# Side-chain requirements at an antibody interface with thioredoxin

## The target and its site

The target was a dipteran thioredoxin, a small protein that reduces disulfide bonds, and the binder was an antibody Fv.

Target sequence: MVYQVKDKADLDGQLTKAAGKLVVLDFFATWCGPCKMISPKLVELSAQYPDSVVILKIDVDDCEDIAMEYNISSMPTFVFLKNGDKIQEFAGANATRLEDVIKANI

Starting Fv: VH: QVQLVQSGSELKKPGASVKVSCKASGYTFTYFPIHWVRQAPGQGLEWMGWIDARTGKPTYADDFKGRFVFSLDTSVSTAYLQISSLKAEDTAVYYCARTKFLRRDFKYWGQGTLVTVSS VL: DIVMTQSPLSLPVTPGEPASISCKSSQSLLDSGSGKNQLAWYLQKPGQSPQLLIYWASNLASGVPDRFSGSGSGTDFTLKISRVEAEDVGVYYCKQDNSPFAFGQGTKLEIK

The two are predicted to dock like this:
């Protein structure tokens, strides 16, 4: 499912629970039009790969410290993690690329 | 909750120095610069510059290059404005301020510190 | 440096009526990198610190009543209050957010 992270401690807990799965961090803002447009695709992909993929949404206005730590400069930005290691990231609401990266890493 | 709490008002004579503090809480202090804004009595807001909280490097607006010094103590999450060789024209309220992530507006403000310079 | 000019400088208003404040910049405030107009509006109520009302020319800041709105682009910007309330009394400042930062002179809104 798509889970919205509350704070840094919550993110760390979610990453621990997701060991062995592909984690997709979706950095978004409520003022970001492209973020709103790709949101249904994230729900779809989460439902399509429920045992292989964890999608974590991070509101950059609520979680400024997390966004700073990941050096986020635009939204949406997708960061792909496996067992805590970043394997890829890209910015922009590219649904095809999002799905392709997910499929390639599960 | 992001808070900026400033030191209390100061009454000084011309030629003295003053050091205004701005204690930050509710966030990682080194992640965001601290800006300083001056408001003389009955006057508008003037941007004075900012200090990079990670490096301690200050940037001053042109009118504030000289007697105005920005500094920090990261161990107590505090920024400082020091004014030397005080003049009567330095009488003002001094504010610290911080932006939101990826924004340049001042979402967060200290309560202001009145510095009065009088003979 | 970018010069900011507000008008009017004094604005007496009857409660319940609309108010409009103009802010003009000497250069475009459209930031090509972000695509945002780097213009913010602040209210300073008597005896208080300034508070953010609008960012990026038209985005309402969290907790600000929706009777406030911002518009404009480039060099011409407007703050509107659809129905002025007694708590809206104070000085309104625009600020351009392209370095070096600059405030407008302020517009004092008063109840007449």
């Amino acid at each position: 499912m798509v889970y919205q992270v509350k704070d840094k401690a919550d993110l760390d807990g979610q990453l621990t629970k997701a060991a062995g799965k592909l984690v997709v961090l979706d950095f978004f803002a409520t003022w970001c039009g492209p973020c709103k447009m790709i949101s249904p695709k994230l729900v779809e992909l989460s439902a399509q790969y429920p045992d292989s993929v964890v999608i974590l949404k991070i509101d950059v206005d609520d979680c400024e410290d997390i966004a700073m730590e990941y050096n986020i400069s635009s939204m949406p930005t997708f960061v792909f993690l496996k067992n805590g290691d970043k394997i890829q990231e890209f910015a922009g609401a590219n649904a095809t690329r999002l799905e392709d990266v997910i499929k390639a890493n599960i | 909750q992001v808070q900026l709490v400033q030191s209390g008002s100061e009454l000084k004579k011309p030629g003295a120095s003053v050091k205004v503090s701005c204690k930050a809480s509710g966030y990682t202090f080194t992640y965001f610069p601290i800006h300083w804004v001056r408001q003389a009595p009955g006057q508008g807001l003037e941007w004075m510059g900012w200090i990079d909280a990670r490096t301690g490097k200050p940037t001053y607006a042109d009118d504030f290059k000289g007697r105005f010094v920005f500094s920090l103590d990261t161990s107590v999450s505090t920024a400082y404005l020091q004014i030397s060789s005080l003049k009567a024209e330095d009488t003002a309220v001094y504010y610290c301020a911080r932006t939101k992530f990826l924004r340049r507006d001042f979402k967060y403000w200290g309560q202001g510190t009145l510095v009065t310079v009088s003979s | 440096d970018i010069v900011m000019t507000q008008s009017p400088l004094s604005l007496p208003v009857t409660p319940g009526e609309p108010a409009s404040i103009s802010c003009k910049s000497s250069q475009s405030l459209l930031d090509s990198g972000s695509g945002k107009n780097q213009l913010a509006w602040y209210l300073q109520k008597p005896g208080q610190s300034p508070q953010l009302l609008i960012y990026w020319a038209s985005n309402l800041a969290s907790g600000v009543p929706d009777r406030f709105s911002g518009s404009g682009s480039g060099t011409d910007f407007t703050l509107k209050i659809s129905r002025v309330e007694a708590e809206d009394v104070g000085v309104y400042y625009c600020k351009q957010d392209n370095s070096p930062f600059a405030f407008g002179q302020g517009t004092k809104l008063e109840i007449k």

The site on the target comprised helical residues E64, D65, A67, M68 and E69 and loop residues W31, V60, D61, I72, S73, S74 and M75, mixing acidic and hydrophobic surface. Residues were numbered sequentially along each chain, without an antibody numbering scheme. All structures were models, and every statement about binding was a prediction drawn from a computed interface rather than a measurement. Each new design was compared with the working design, the best obtained up to that point.

## The heavy chain around target E64

Heavy-chain R98P, in CDR-H3, ranked far worse than the starting Fv. The arginine had formed a salt bridge with target E64, and the variant could not be placed reliably on the target. Proline removed the charge and may also have distorted the base of the loop.

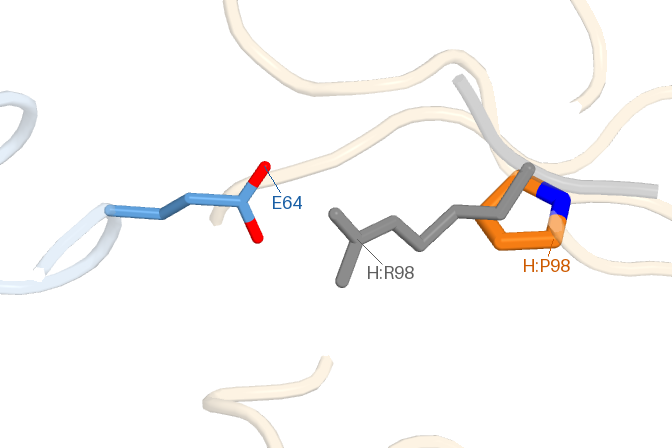
Heavy-chain R98P is overlaid on the earlier pose near target E64, with the old side chain gray, the new one orange and target residues blue. In every panel, a dashed line is a polar contact in that particular model; the text counts only contacts that most of the models share.

Combining heavy-chain F32R and K100H was predicted to be strongly deleterious. F32, in CDR-H1, had rested against target E64 and M68, while K100, in CDR-H3, had made a salt bridge to E64 and a hydrogen bond to the backbone of target D61. No dependable pose emerged, and either the charge introduced beside M68 or the shorter, mostly neutral histidine could have been responsible.

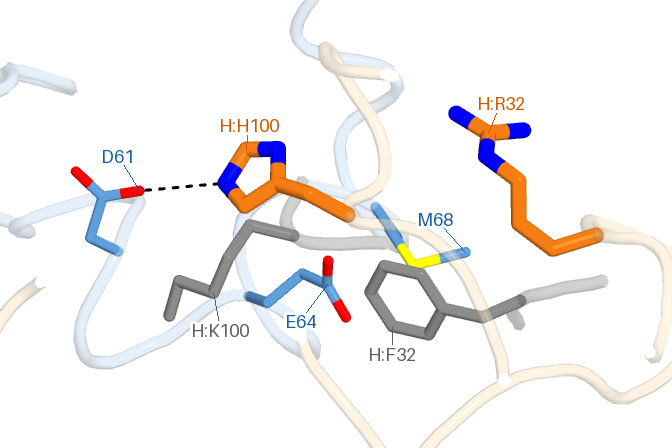
Heavy-chain F32R and K100H are shown with target D61, E64 and M68.

Heavy-chain F101N also scored far below the starting Fv. The phenylalanine had covered target V60, E64, A67, M68 and I72, and its backbone had hydrogen-bonded to E64. The variant's position was uncertain, but a small polar amide was probably a poor match for this largely hydrophobic patch.

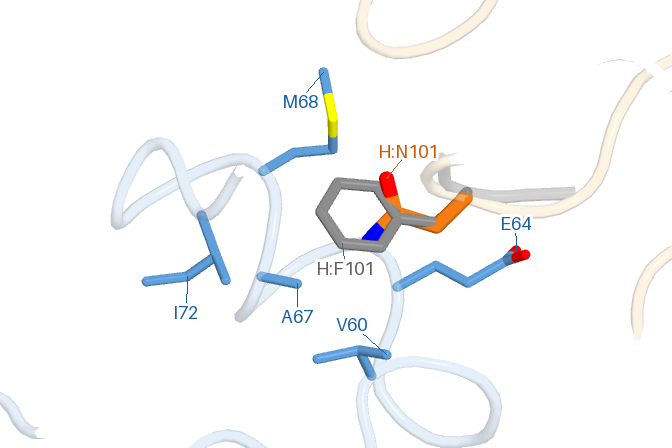
Heavy-chain F101N is shown with target V60, E64, A67, M68 and I72.

Heavy-chain K100L together with light-chain Y55M was computed to be highly unfavorable, and the model settled on no convincing arrangement. Leucine could supply neither the lysine's salt bridge nor its side-chain hydrogen bond. Y55, a framework residue, had only grazed target W31, which made the lysine the likelier cause, although the replacements were not separated.

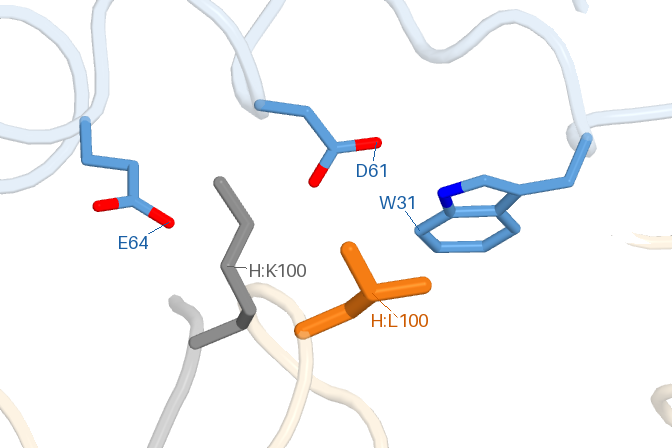
Heavy-chain K100L is shown with target W31, D61 and E64.

## CDR-H3 and the light chain between target M68 and W31

With heavy-chain F101M and light-chain W56M, the modelled interaction became stronger, and this pair was carried into the working design. M101 lost contact with target V60 but kept the rest of the patch and the backbone hydrogen bond. M56, in CDR-L2, lay against target W31 as the tryptophan had. Heavy-chain L102 and R103 now also reached W31, and R103 gained a salt bridge with target D61. This design alone could not apportion the gain between the replacements.

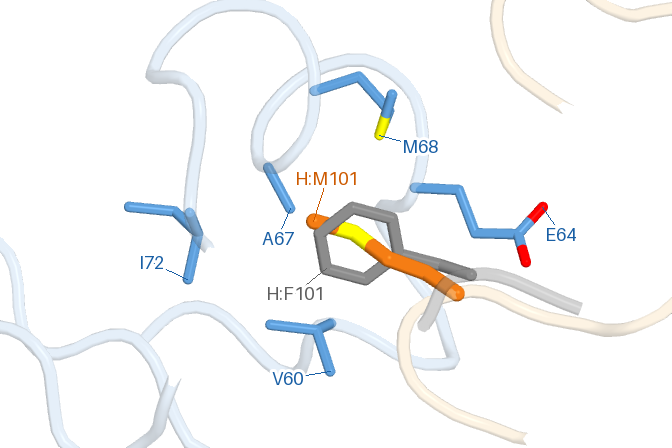
Heavy-chain F101M is shown with target V60, E64, A67, M68 and I72.

Heavy-chain M101Y was predicted to be about neutral, so methionine was retained. Tyrosine kept the contacts with target E64, A67 and M68 and exchanged packing against I72 for a hydrogen bond to its backbone, while heavy-chain L102 lost touch with target W31. The gain and the losses may have roughly cancelled.

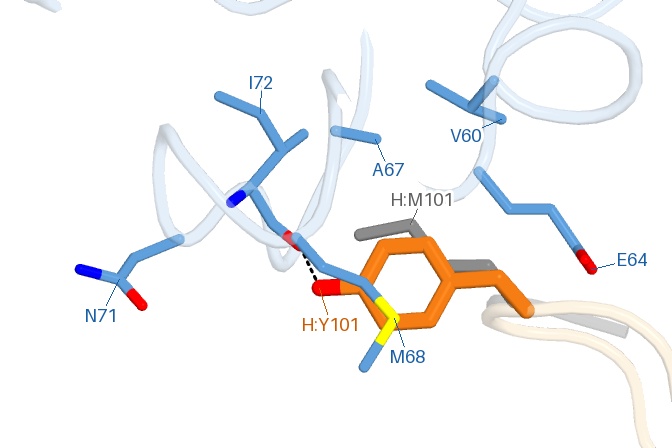
Heavy-chain M101Y is shown with target V60, E64, A67, M68, N71 and I72.

The design bearing heavy-chain Y31W and R103Y ranked far worse. Y31, in CDR-H1, had leaned on target M68, and R103 had linked target W31 and D61. Tyrosine could not reproduce the salt bridge to D61, and tryptophan added bulk beside the helix, but without a trustworthy pose neither could be singled out.

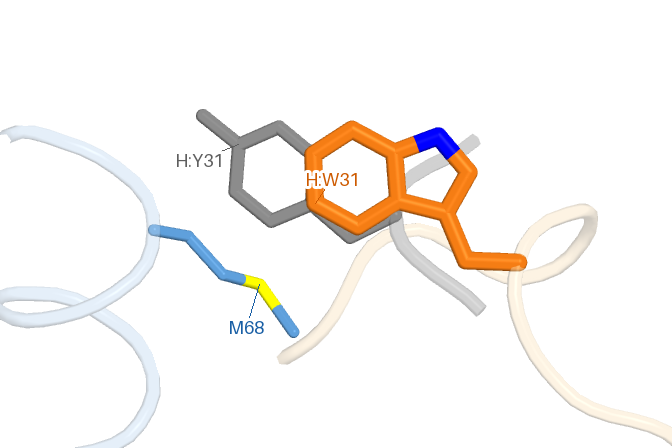
Heavy-chain Y31W is shown with target M68.

Reverting the light chain with M56W scored below the working design. Tryptophan still touched target W31, but heavy-chain L102 and R103 no longer did, and the R103 salt bridge to target D61 disappeared. These were the very contacts gained with the methionine pair, suggesting that the slimmer, flexible M56 allowed CDR-H3 to approach W31.

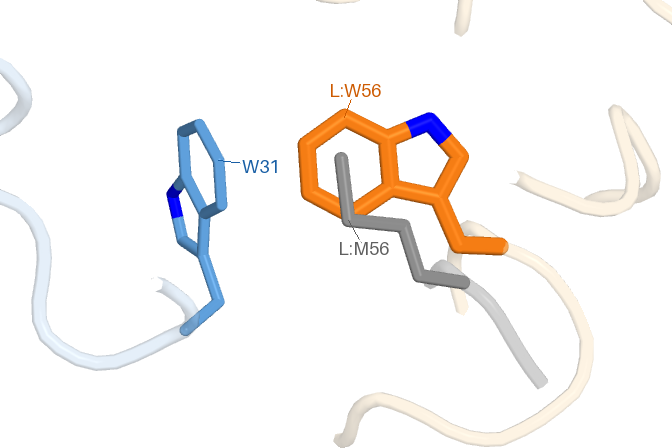
Light-chain M56W is shown with target W31.

Light-chain Y55R made the modelled interaction much weaker. In the working design this tyrosine sat against target W31, and its replacement left the binding mode unresolved. A flexible, charged side chain presumably substituted poorly for an aromatic ring there, even with the acidic target D61 nearby.

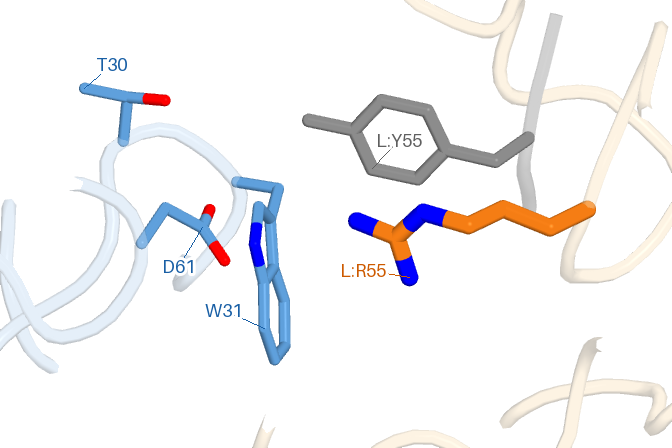
Light-chain Y55R is shown with target T30, W31 and D61.

Heavy-chain M101V ranked better and entered the working design. Valine gave up target A67 and I72, regained V60, and preserved the contacts with E64 and M68 as well as the backbone hydrogen bond. Neighboring heavy-chain L102 additionally reached target S74. A compact hydrophobic residue may have let the loop seat more closely, so broad coverage of the patch appeared unnecessary.

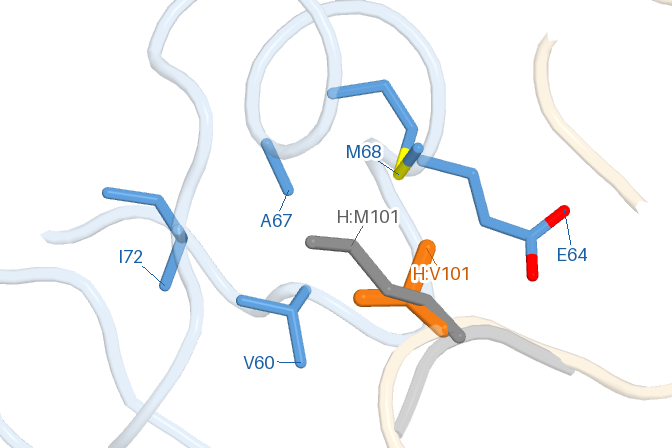
Heavy-chain M101V is shown with target V60, E64, A67, M68 and I72.

## CDR-H1 and the base of CDR-H3

Heavy-chain Y31L combined with R98P was computed to be very unfavorable. The design gave up both the aromatic ring against target M68 and the arginine paired with target E64, and its placement was unreliable. Since R98P alone had been so damaging earlier, little could be learned about the leucine.

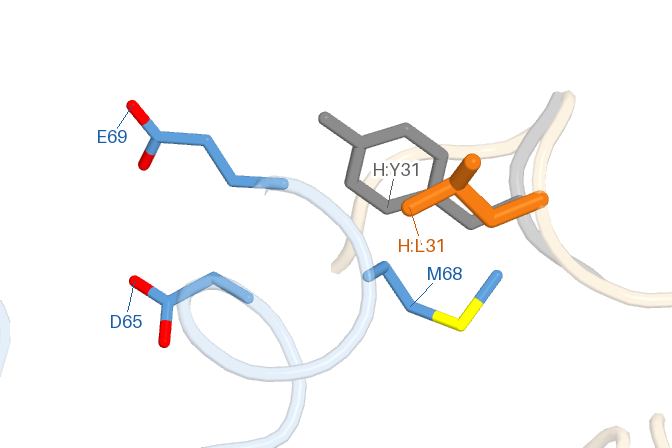
Heavy-chain Y31L is overlaid on the earlier pose beside target D65, M68 and E69.

Heavy-chain R98M scored far below the working design, again without a credible pose. Methionine offered a long side chain without proline's backbone constraint, yet could not form the salt bridge to target E64. The missing positive charge was therefore the simplest explanation common to both replacements at this position.

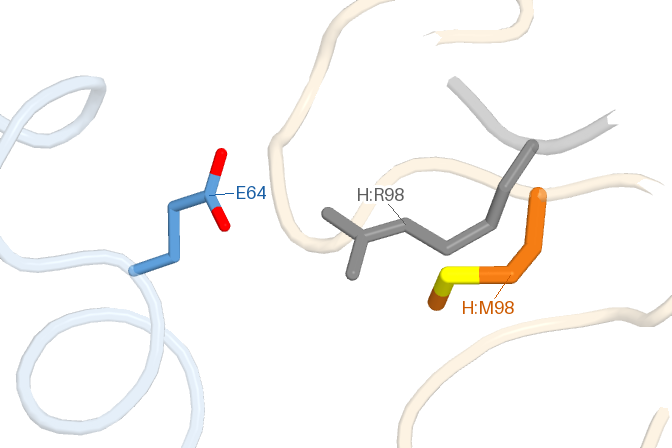
Heavy-chain R98M is shown with target E64.

For heavy-chain Y31V, the prediction was strongly deleterious. Valine still touched target M68, as tyrosine had, so the contacts did not explain the size of the loss. The broad ring may have covered the methionine more effectively than a short branched side chain could.

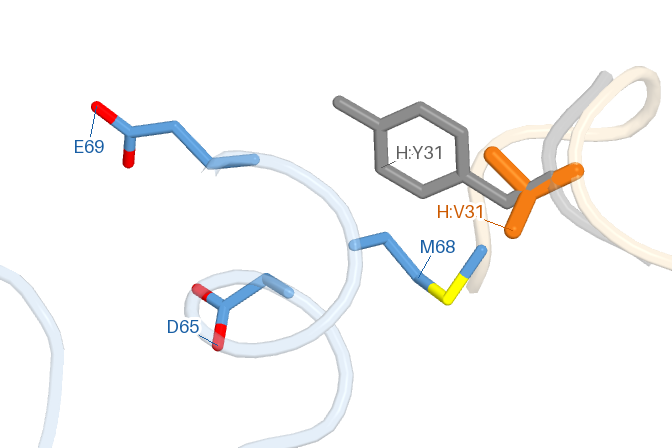
Heavy-chain Y31V is shown with target D65, M68 and E69.

## The light-chain loops at target W31

Light-chain K36F with M56W ranked worse than the working design. K36, in CDR-L1, had lain against target W31 and hydrogen-bonded to its backbone, whereas phenylalanine kept only the packing. W56 also touched W31, but heavy-chain L102 and R103 withdrew from it, and L102 lost target S74. Heavy-chain Y31 gained contact with target D65.

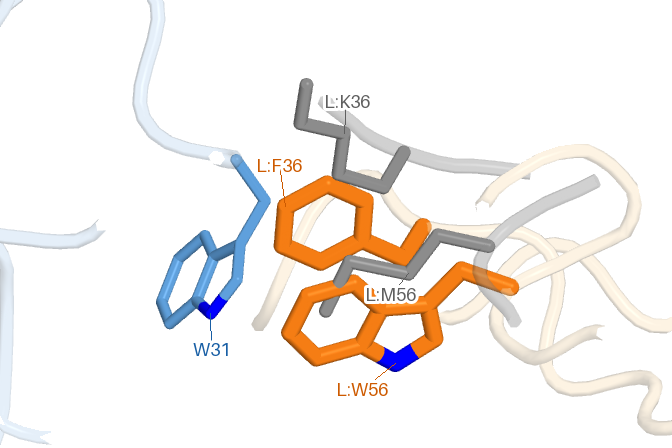
Light-chain K36F and M56W are shown with target W31.

Light-chain M56W alone, now alongside heavy-chain V101, made the modelled interaction far weaker. Heavy-chain L102 and R103 lost the same contacts as in the preceding design, and new ones to target D65, a hydrogen bond from heavy-chain T28 and packing by heavy-chain Y31, did not compensate. The tryptophan was thus sufficient to cause those losses. K36F may even have softened the penalty, although it was never examined alone.

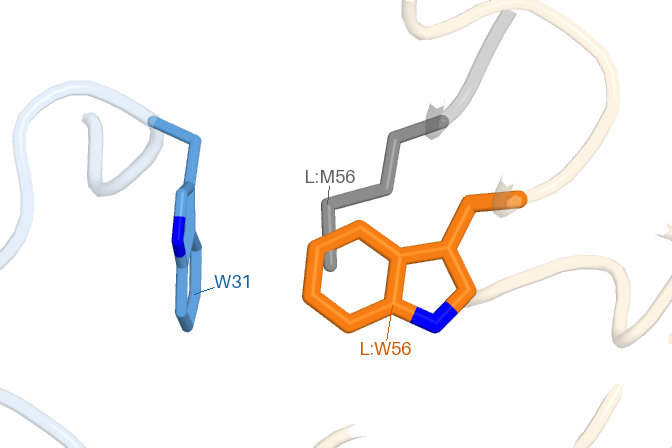
Light-chain M56W is shown beside target W31.

## The heavy-chain loops in and around the site

The pairing of heavy-chain A53T, in CDR-H2, and D105V, in CDR-H3, scored far below the working design. Neither original residue had touched the target consistently, and the variant could not be positioned with any certainty. Direct contacts offered no explanation, though a change in loop conformation was possible.

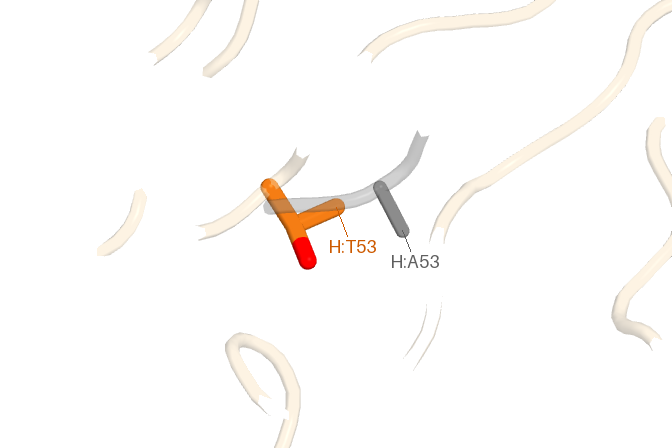
Heavy-chain A53T is shown with no target residue close enough to be drawn.

Heavy-chain K100R was computed to be highly unfavorable. Arginine kept the hydrogen bond to the target D61 backbone and the salt bridge to target E64, and added a salt bridge to D61. However, it no longer lay against E64, heavy-chain V101 lost its backbone hydrogen bond to that residue, and heavy-chain L102 lost target W31. The larger guanidinium group had probably shifted the loop, implying that fit mattered here as well as charge.

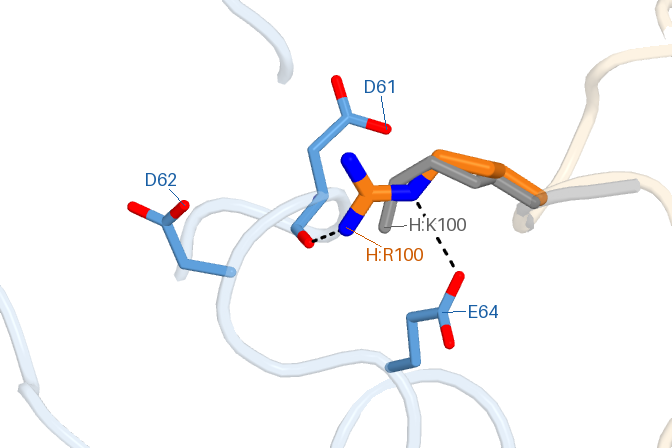
Heavy-chain K100R is shown with target D61, D62 and E64.

Heavy-chain Y31L with F32H ranked far worse. L31 maintained contact with target M68, but H32 touched only target E64, relinquishing M68, and heavy-chain L102 lost target S74. Reduced aromatic and hydrophobic cover over M68 was a plausible cause, consistent with Y31V, though the effect could not be assigned to either replacement.

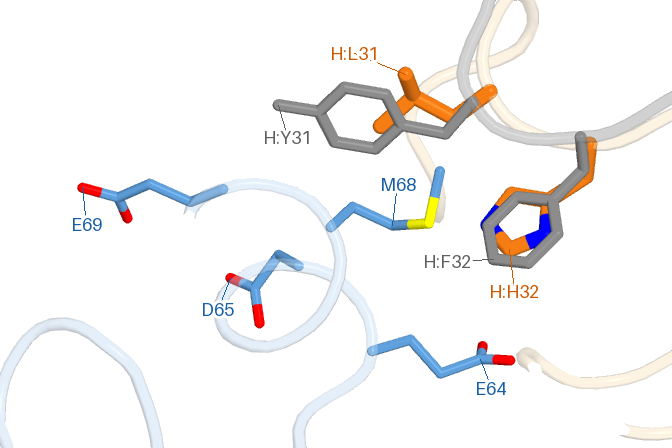
Heavy-chain Y31L and F32H are shown with target E64, D65, M68 and E69.

## The interface as a whole

The best design differed from the starting Fv by heavy-chain F101V and light-chain W56M. It ranked far better than the start, and its interface was predicted with confidence.

Final Fv: VH: QVQLVQSGSELKKPGASVKVSCKASGYTFTYFPIHWVRQAPGQGLEWMGWIDARTGKPTYADDFKGRFVFSLDTSVSTAYLQISSLKAEDTAVYYCARTKVLRRDFKYWGQGTLVTVSS VL: DIVMTQSPLSLPVTPGEPASISCKSSQSLLDSGSGKNQLAWYLQKPGQSPQLLIYMASNLASGVPDRFSGSGSGTDFTLKISRVEAEDVGVYYCKQDNSPFAFGQGTKLEIK

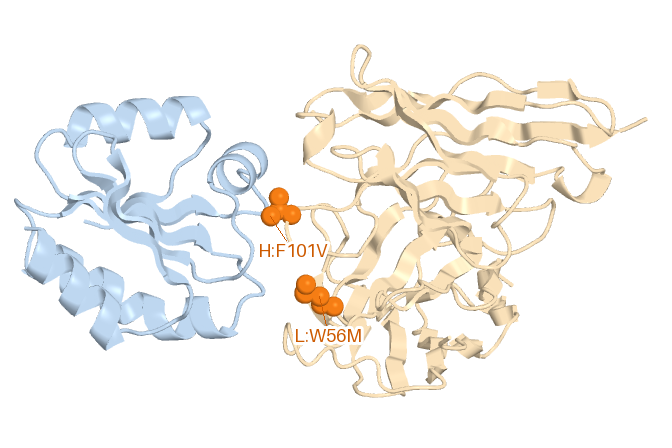
The final complex is shown with the target pale blue, the binder pale orange and the side chains that differ from the start as orange spheres.

The predictions favored positive side chains facing target E64 and D61, namely heavy-chain R98, K100 and R103, with lysine preferred over arginine at position 100. Around target V60 and M68, they favored a compact hydrophobic residue at heavy-chain position 101, flanked by the aromatic heavy-chain Y31 and F32. Target W31 was best accommodated by light-chain M56, together with light-chain Y55 and K36 and heavy-chain L102 and R103, with L102 extending across target S73 to M75. Support for F32 and R103 came only from contacts and paired replacements, and the need for K36 remained uncertain.

The models argued against removing the charge at heavy-chain position 98, placing a small polar residue at 101 or shrinking Y31 to valine. In the light chain, they disfavored arginine at 55 and tryptophan at 56. An added salt bridge or hydrogen bond was not predicted to help when it came at the expense of the fit of CDR-H3 against target W31 and E64.